The target was the phosphoribosylformylglycinamidine synthase subunit PurS from Candidatus Bathyarchaeota.

Target sequence: MNSVTGSHIGGSAVDNAFAVEVLISNKVQARDPEGEVILNDLIHKEGYGSVTEVRTGKLLILKVEAQDEAHAKDLVFRLCNELRLYNPVAHAIRIEVRGKR

Starting minibinder: MSKQMKELKKAKDELVQEVRDFIEENEDKLTEKEEEKLLDLAADVEYYFHAYVYASATRPEKDPEKIEQARINTLDAMEDLRDYVEELVENQ

All structures here were predicted, and every verdict on binding came from scoring their interfaces rather than from measurement.

## Variant 1

The first swap was Arg20 to Trp, in the binder's first helix. The starting design had no reliable pose, so the arginine had no contacts to assign. Predicted affinity rose sharply. Trp20 lay against target Asn87, Ala90 and His91, where its broad ring probably supplied an anchor. This design became the template, the running best on which further swaps were made.

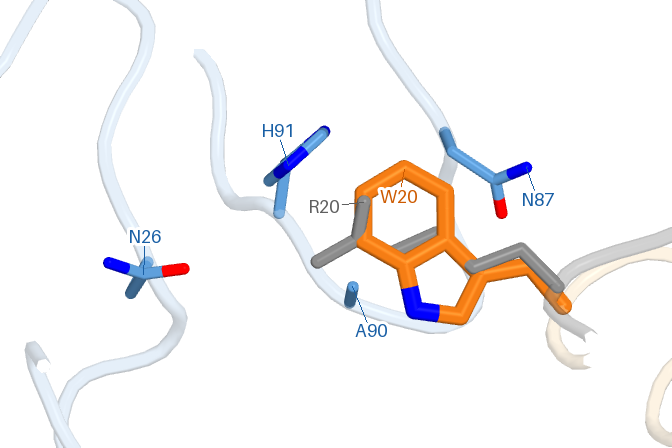
Arg20 to Trp, with the old side chain gray, the new one orange, and target Asn26, Asn87, Ala90 and His91 blue. Each close-up shows one of several predicted models, with close polar atoms joined by dashes; a bond that most other predictions lack is treated as absent in the text.

## Variant 2

Ile23 to Leu came with Tyr54 to His. Ile23 had touched target Val89, while Tyr54, in the second helix, had hydrogen-bonded to target Glu34 and rested on Val37, Ile38 and Leu42. The variant ranked far lower and could not be placed reliably. Histidine may have been too small and polar for that hydrophobic patch, though either swap could have been responsible.

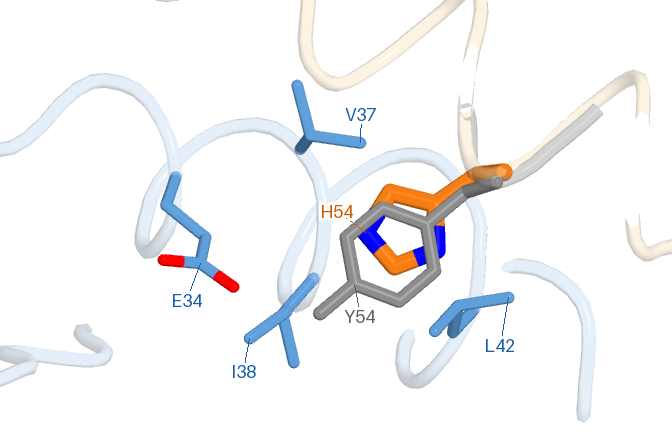
Tyr54 to His, overlaid on the template's pose beside target Glu34, Val37, Ile38 and Leu42.

## Variant 3

Asp44 to Arg reversed a second-helix charge that had formed a salt bridge with target Arg31. Predicted binding was much weaker, with no dependable pose. An attraction had probably become a repulsion between arginines.

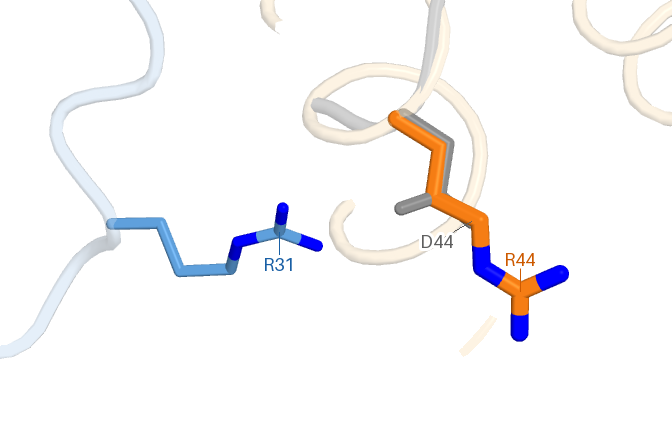
Asp44 to Arg, overlaid on the template's pose beside target Arg31.

## Variant 4

Glu46 to Tyr changed a residue lying on target Pro33, and Tyr54 to Ile replaced the ring that met target Glu34, Val37, Ile38 and Leu42. By the score, the pair was far inferior. No trustworthy pose emerged. Isoleucine lacks tyrosine's reach and hydroxyl, a plausible cause, but the added bulk at 46 could also have mattered.

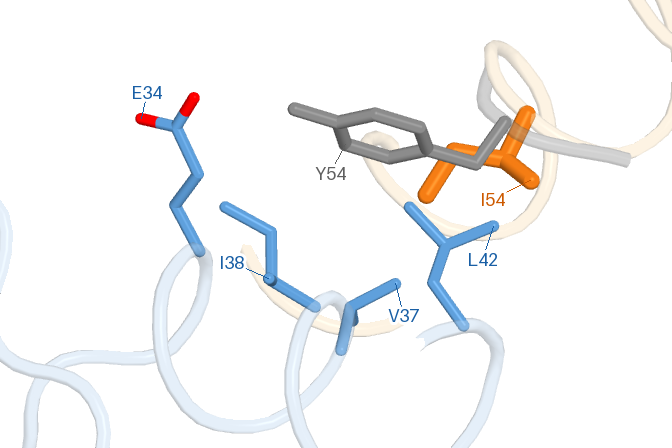
Tyr54 to Ile, with target Glu34, Val37, Ile38 and Leu42.

## Variant 5

This variant combined Ile23 to Met, Asp40 to Glu and Tyr54 to Phe. On the target, Ile23 had touched Val89, Asp40 had paired with Arg31, and Tyr54 had hydrogen-bonded to Glu34 beside the hydrophobic patch. Predicted affinity fell steeply.

Met23 and Glu40 kept their partners. Phe54 touched target Val37, Asp41 and Leu42 but lost Glu34 and Ile38, making the missing hydroxyl the leading suspect, although it was not isolated.

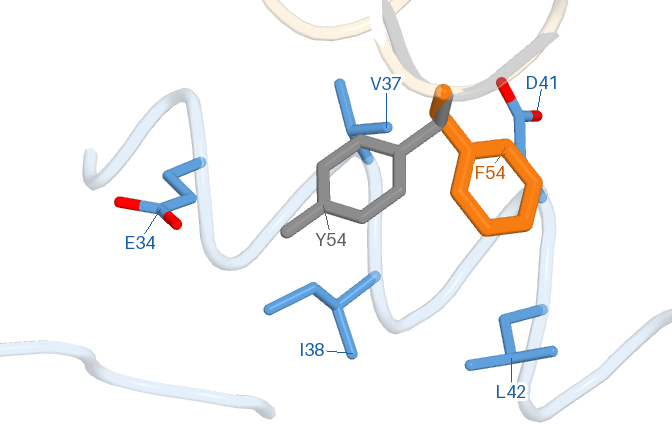
Tyr54 to Phe, with target Glu34, Val37, Ile38, Asp41 and Leu42.

## Variant 6

Asp44 to Leu put a hydrophobic side chain in place of a salt-bridge partner of target Arg31. The design was predicted to bind far worse, and its placement became uncertain. Leucine likely crowded the arginine without offering it a countercharge.

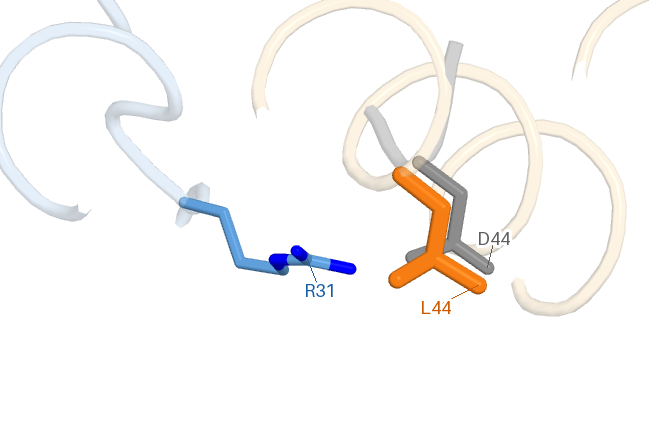
Asp44 to Leu, overlaid on the template's pose beside target Arg31.

## Variant 7

Tyr47 to Glu was paired with Arg59 to Lys. Tyr47 had covered target Glu36 and Val37, whereas Arg59, in a loop, had made no lasting contact. The result ranked much lower and lacked a convincing pose. Removing the ring and putting an acid near target Glu36 seemed the likelier cause.

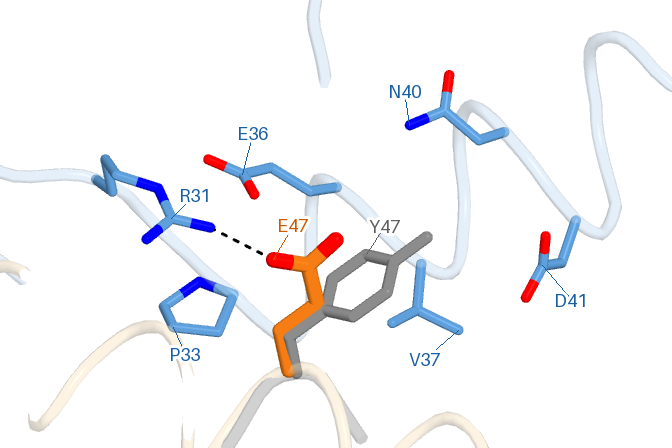
Tyr47 to Glu, with target residues including Pro33, Glu36 and Val37.

## Variant 8

Asp40 to Glu returned, now with Ala51 to Arg. Asp40 had bridged to target Arg31, and Ala51 had only grazed target Val37 and Asp41. Predicted binding was stronger, and both swaps entered the template.

Arg51 lay along Val37 and formed a salt bridge with Asp41. Glu40 kept its bridge and added packing against Arg31, while binder Tyr54 settled against target Glu34. The new charge pair probably helped, though the credit could not be divided.

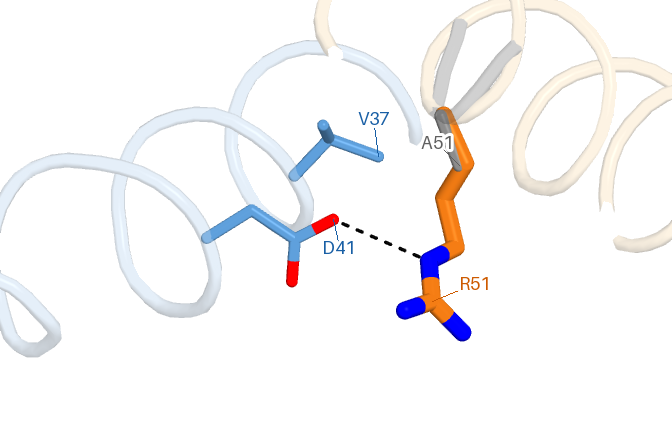
Ala51 to Arg, with target Val37 and Asp41.

## Variant 9

The swaps were Gln17 to Glu, Glu40 to Lys and Arg51 to Gln. Gln17 had brushed target Asn87, while Glu40 and Arg51 had bridged to target Arg31 and Asp41, respectively. Predicted affinity dropped a long way, and no reliable pose remained. Neither bridge could have survived, and Lys40 probably repelled Arg31.

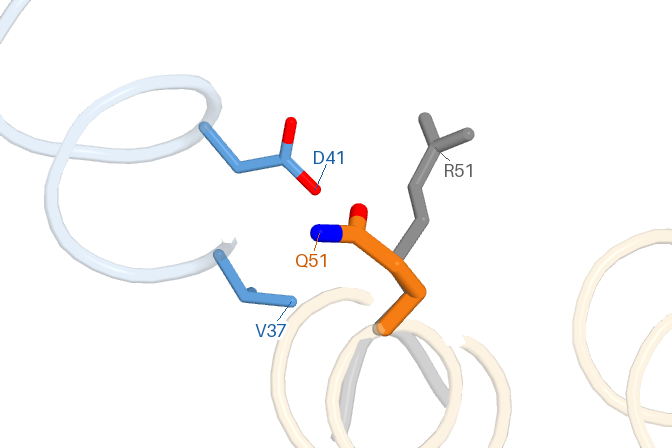
Arg51 to Gln, overlaid on the template's pose beside target Val37 and Asp41.

## Variant 10

Glu24 to Asp accompanied His50 to Trp. Glu24 had scarcely reached target Val89, and His50 had rested on target Glu34 and Val37. This design was superior by the score and became the template.

Trp50 kept those contacts and extended to target Pro33. Asp24 stayed marginal, but binder Trp20 gained contact with Val89. Broader packing was the likely benefit, with either swap possibly contributing.

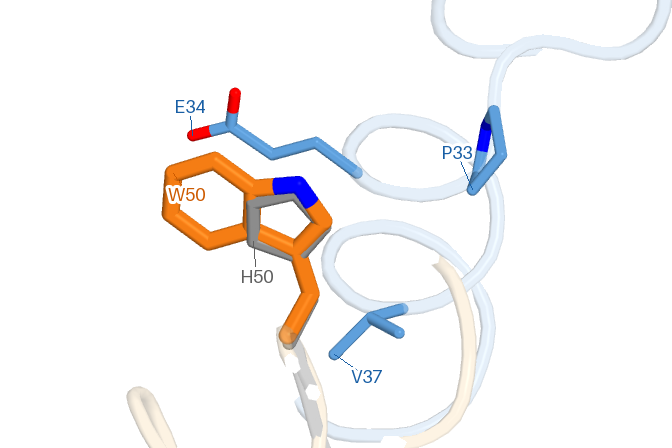
His50 to Trp, with target Pro33, Glu34 and Val37.

## Variant 11

Glu46 to Lys flipped the charge of a residue touching target Pro33. The variant ranked lower. Lys46 still touched Pro33, and binder Asp24 even gained packing against target Val89, so the contacts did not explain the decline.

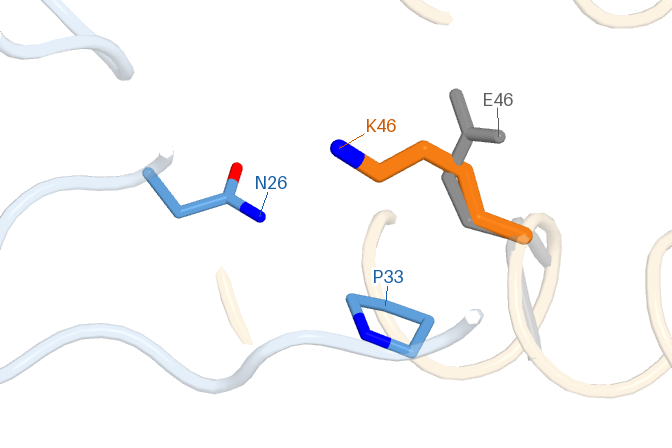
Glu46 to Lys, with target Asn26 and Pro33.

## Variant 12

Gln17 to Trp, Ala43 to Trp and Trp50 to Tyr were made together. On the target, Gln17 had by now been touching Arg84, Ala43 had met Arg31, and Trp50 had spanned Pro33, Glu34 and Val37. The design was predicted to bind better, and all three swaps were carried forward.

Trp17 spread over target Arg84, Tyr86 and Asn87, and Trp43 over Ala30, Arg31 and Pro33, while Tyr50 gave up Pro33. Binder Asp21 gained a hydrogen bond to Asn87, and Asp24 closed onto target Val89. The new rings probably buried more surface, though no swap was tested alone.

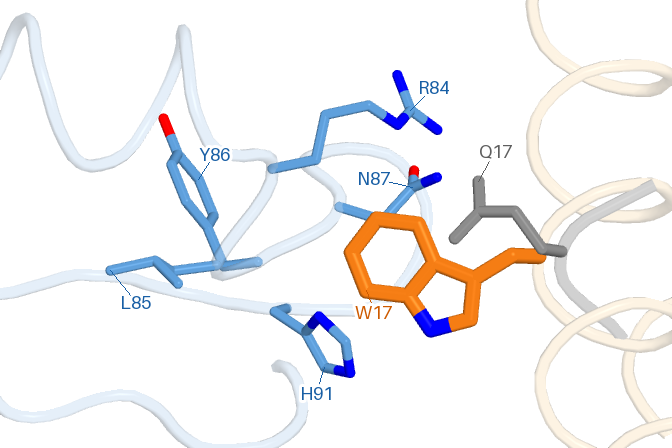
Gln17 to Trp, with target residues including Arg84, Tyr86 and Asn87.

## Variant 13

Asp24 to Arg reversed the charge next to target Val89. Predicted affinity was essentially unchanged, so the template stayed. Arg24 also leaned on Val89, suggesting that this contact cared little about charge.

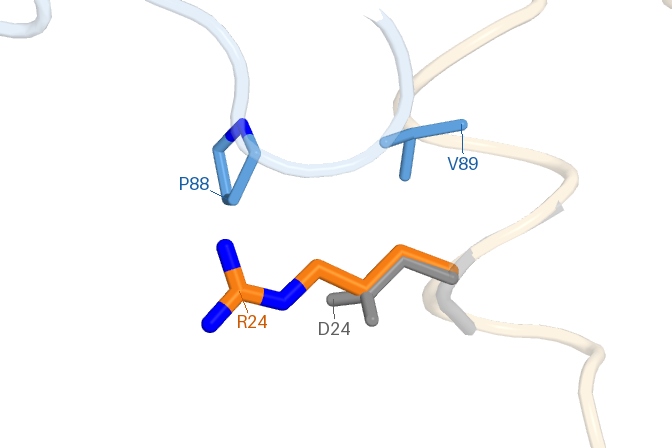
Asp24 to Arg, with target Pro88 and Val89.

## Variant 14

Trp17 to Ser came with Glu46 to Ile. Trp17 had covered target Arg84, Tyr86 and Asn87, and Glu46 had touched target Pro33. The variant was far inferior by the score.

Ser17 made no persistent contact, and nearby Trp20 lost target Val89 while Asp21 lost its hydrogen bond to Asn87. Ile46 kept Pro33, and binder Tyr50 gained a hydrogen bond to target Glu34. The pattern suggested that the large ring had also steadied its neighbours.

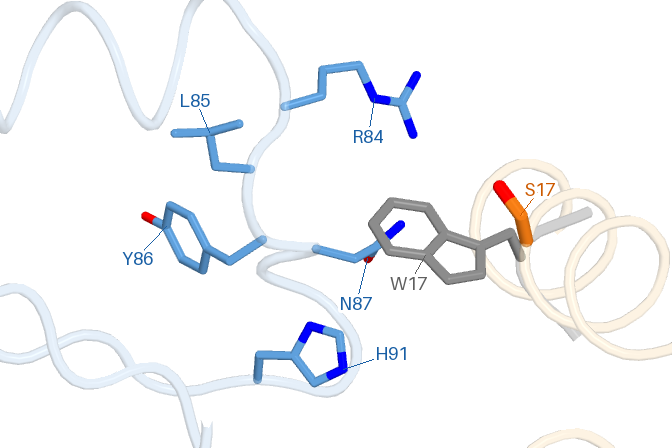
Trp17 to Ser, with target residues including Arg84, Tyr86 and Asn87.

## Variant 15

Asp44 to Gly and Glu46 to Val changed residues that had bridged to target Arg31 and touched target Pro33, respectively. Predicted binding was weaker. Val46 retained Pro33, but Gly44 held no contact and binder Tyr47 lost target Glu36. The missing salt bridge was a likely cause, perhaps compounded by glycine's poor fit in a helix.

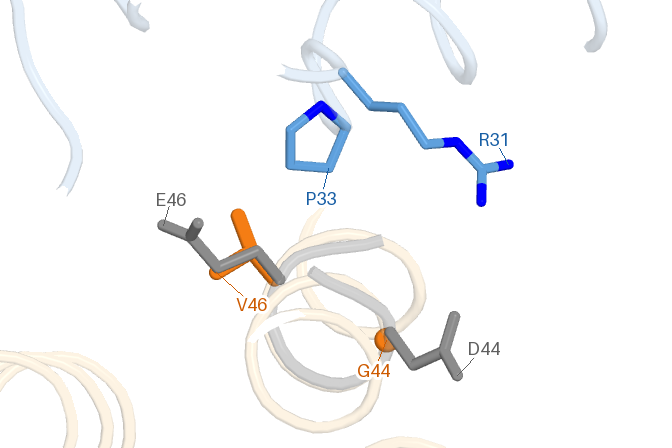
Glu46 to Val and Asp44 to Gly, with target Arg31 and Pro33.

## Variant 16

Asp24 to Glu lengthened the acid resting on target Val89. It ranked about level with the template and was not kept. Glu24 made the same contact, again pointing to a tolerant position.

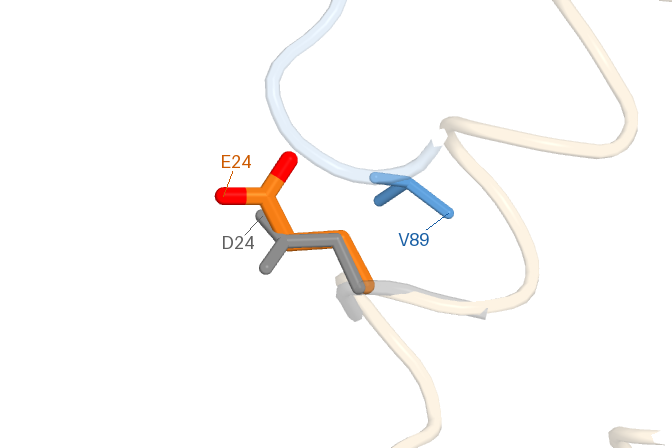
Asp24 to Glu, with target Val89.

## Variant 17

Trp20 to Asp was combined with Glu46 to Val. Trp20 had lain across target Asn87, Val89, Ala90 and His91, and Glu46 against target Pro33. Predicted affinity fell heavily.

Asp20 hydrogen-bonded to Asn87 and touched Val89 but missed Ala90 and His91. Binder Asp21 lost its hydrogen bond, and Ile23 and Asp24 came off Val89. Since Val46 kept Pro33, losing the aromatic anchor was the likelier explanation.

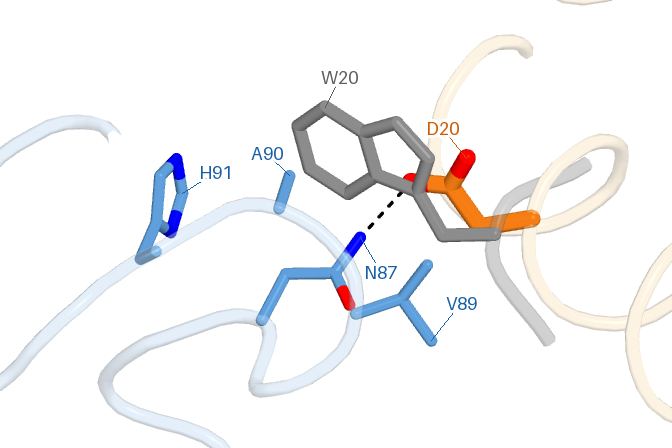
Trp20 to Asp, with target Asn87, Val89, Ala90 and His91.

## Variant 18

Glu40 to Gln was made with Tyr47 to Arg. Glu40 had bridged to target Arg31, and Tyr47 had covered target Glu36 and Val37. The design was predicted to bind worse. Gln40 offered Arg31 a hydrogen bond instead, while Arg47 only skimmed target Pro33 and Val37. Either the lost charge pair or the thinner packing could have accounted for it.

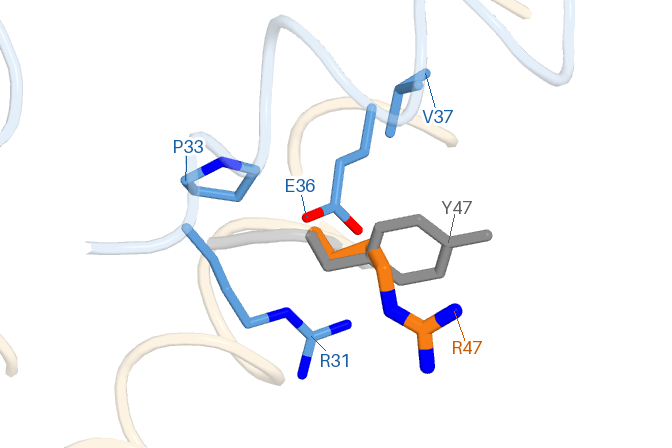
Tyr47 to Arg, with target Arg31, Pro33, Glu36 and Val37.

## Variant 19

Glu40 to Gln was repeated with Tyr47 to Phe, again changing the acid at target Arg31 and the ring over target Glu36 and Val37. Predicted binding held roughly steady, and the template was retained.

Gln40 hydrogen-bonded to Arg31 and Phe47 kept tyrosine's contacts, although binder Arg51 slipped off Val37. Only position 47 differed from variant 18, so that decline pointed to the arginine. The ring apparently mattered more than its hydroxyl.

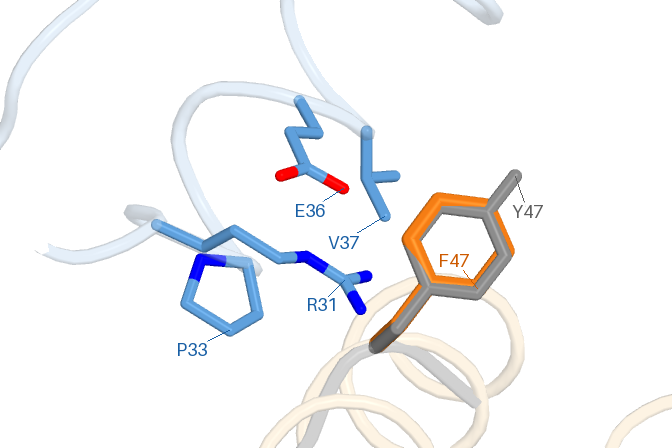
Tyr47 to Phe, with target Arg31, Pro33, Glu36 and Val37.

## What the predictions favored

Variant 12 was the best design overall and ranked far higher than the start. Its net swaps were Gln17 to Trp, Arg20 to Trp, Glu24 to Asp, Asp40 to Glu, Ala43 to Trp, His50 to Tyr and Ala51 to Arg.

Final sequence: MSKQMKELKKAKDELVWEVWDFIDENEDKLTEKEEEKLLELAWDVEYYFYRYVYASATRPEKDPEKIEQARINTLDAMEDLRDYVEELVENQ

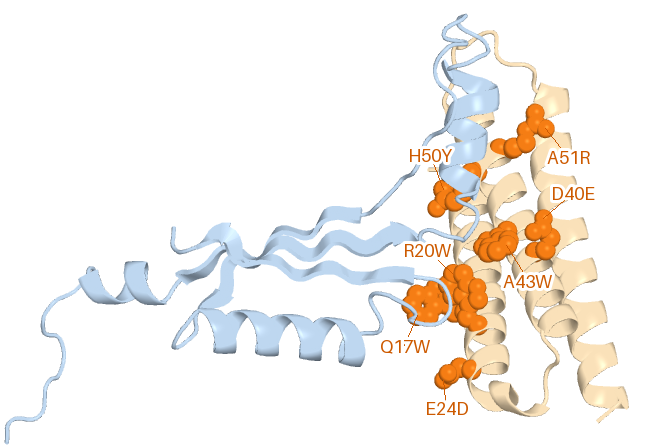
The final complex, with the target pale blue, the binder pale orange, and side chains that differ from the start as orange spheres.

On the binder's first helix, the predictions favored large aromatics at 17 and 20 against the target stretch from Arg84 to His91, with Trp20 the only gain shown by a lone swap. Beside them, Asp21 paired with target Arg84 and Asn87, and Ile23 met target Val89. Position 24 accepted Asp, Glu or Arg.

On the second helix, they favored rings at 43, 47, 50 and 54 over the target surface from Ala30 to Leu42. Phe appeared sufficient at 47, whereas 54 seemed to need tyrosine's hydroxyl for target Glu34. Complementary charges flanked this patch: Asp44 and Glu40 at target Arg31, with Gln tolerated at 40, and Arg51 at target Asp41.

The predictions argued against replacing Asp44 or putting Lys at 46. On the less direct evidence of combined swaps, they also disfavored Lys at 40, small polar residues at 17 or 20, charged residues at 47, and His, Ile or Phe in place of Tyr54.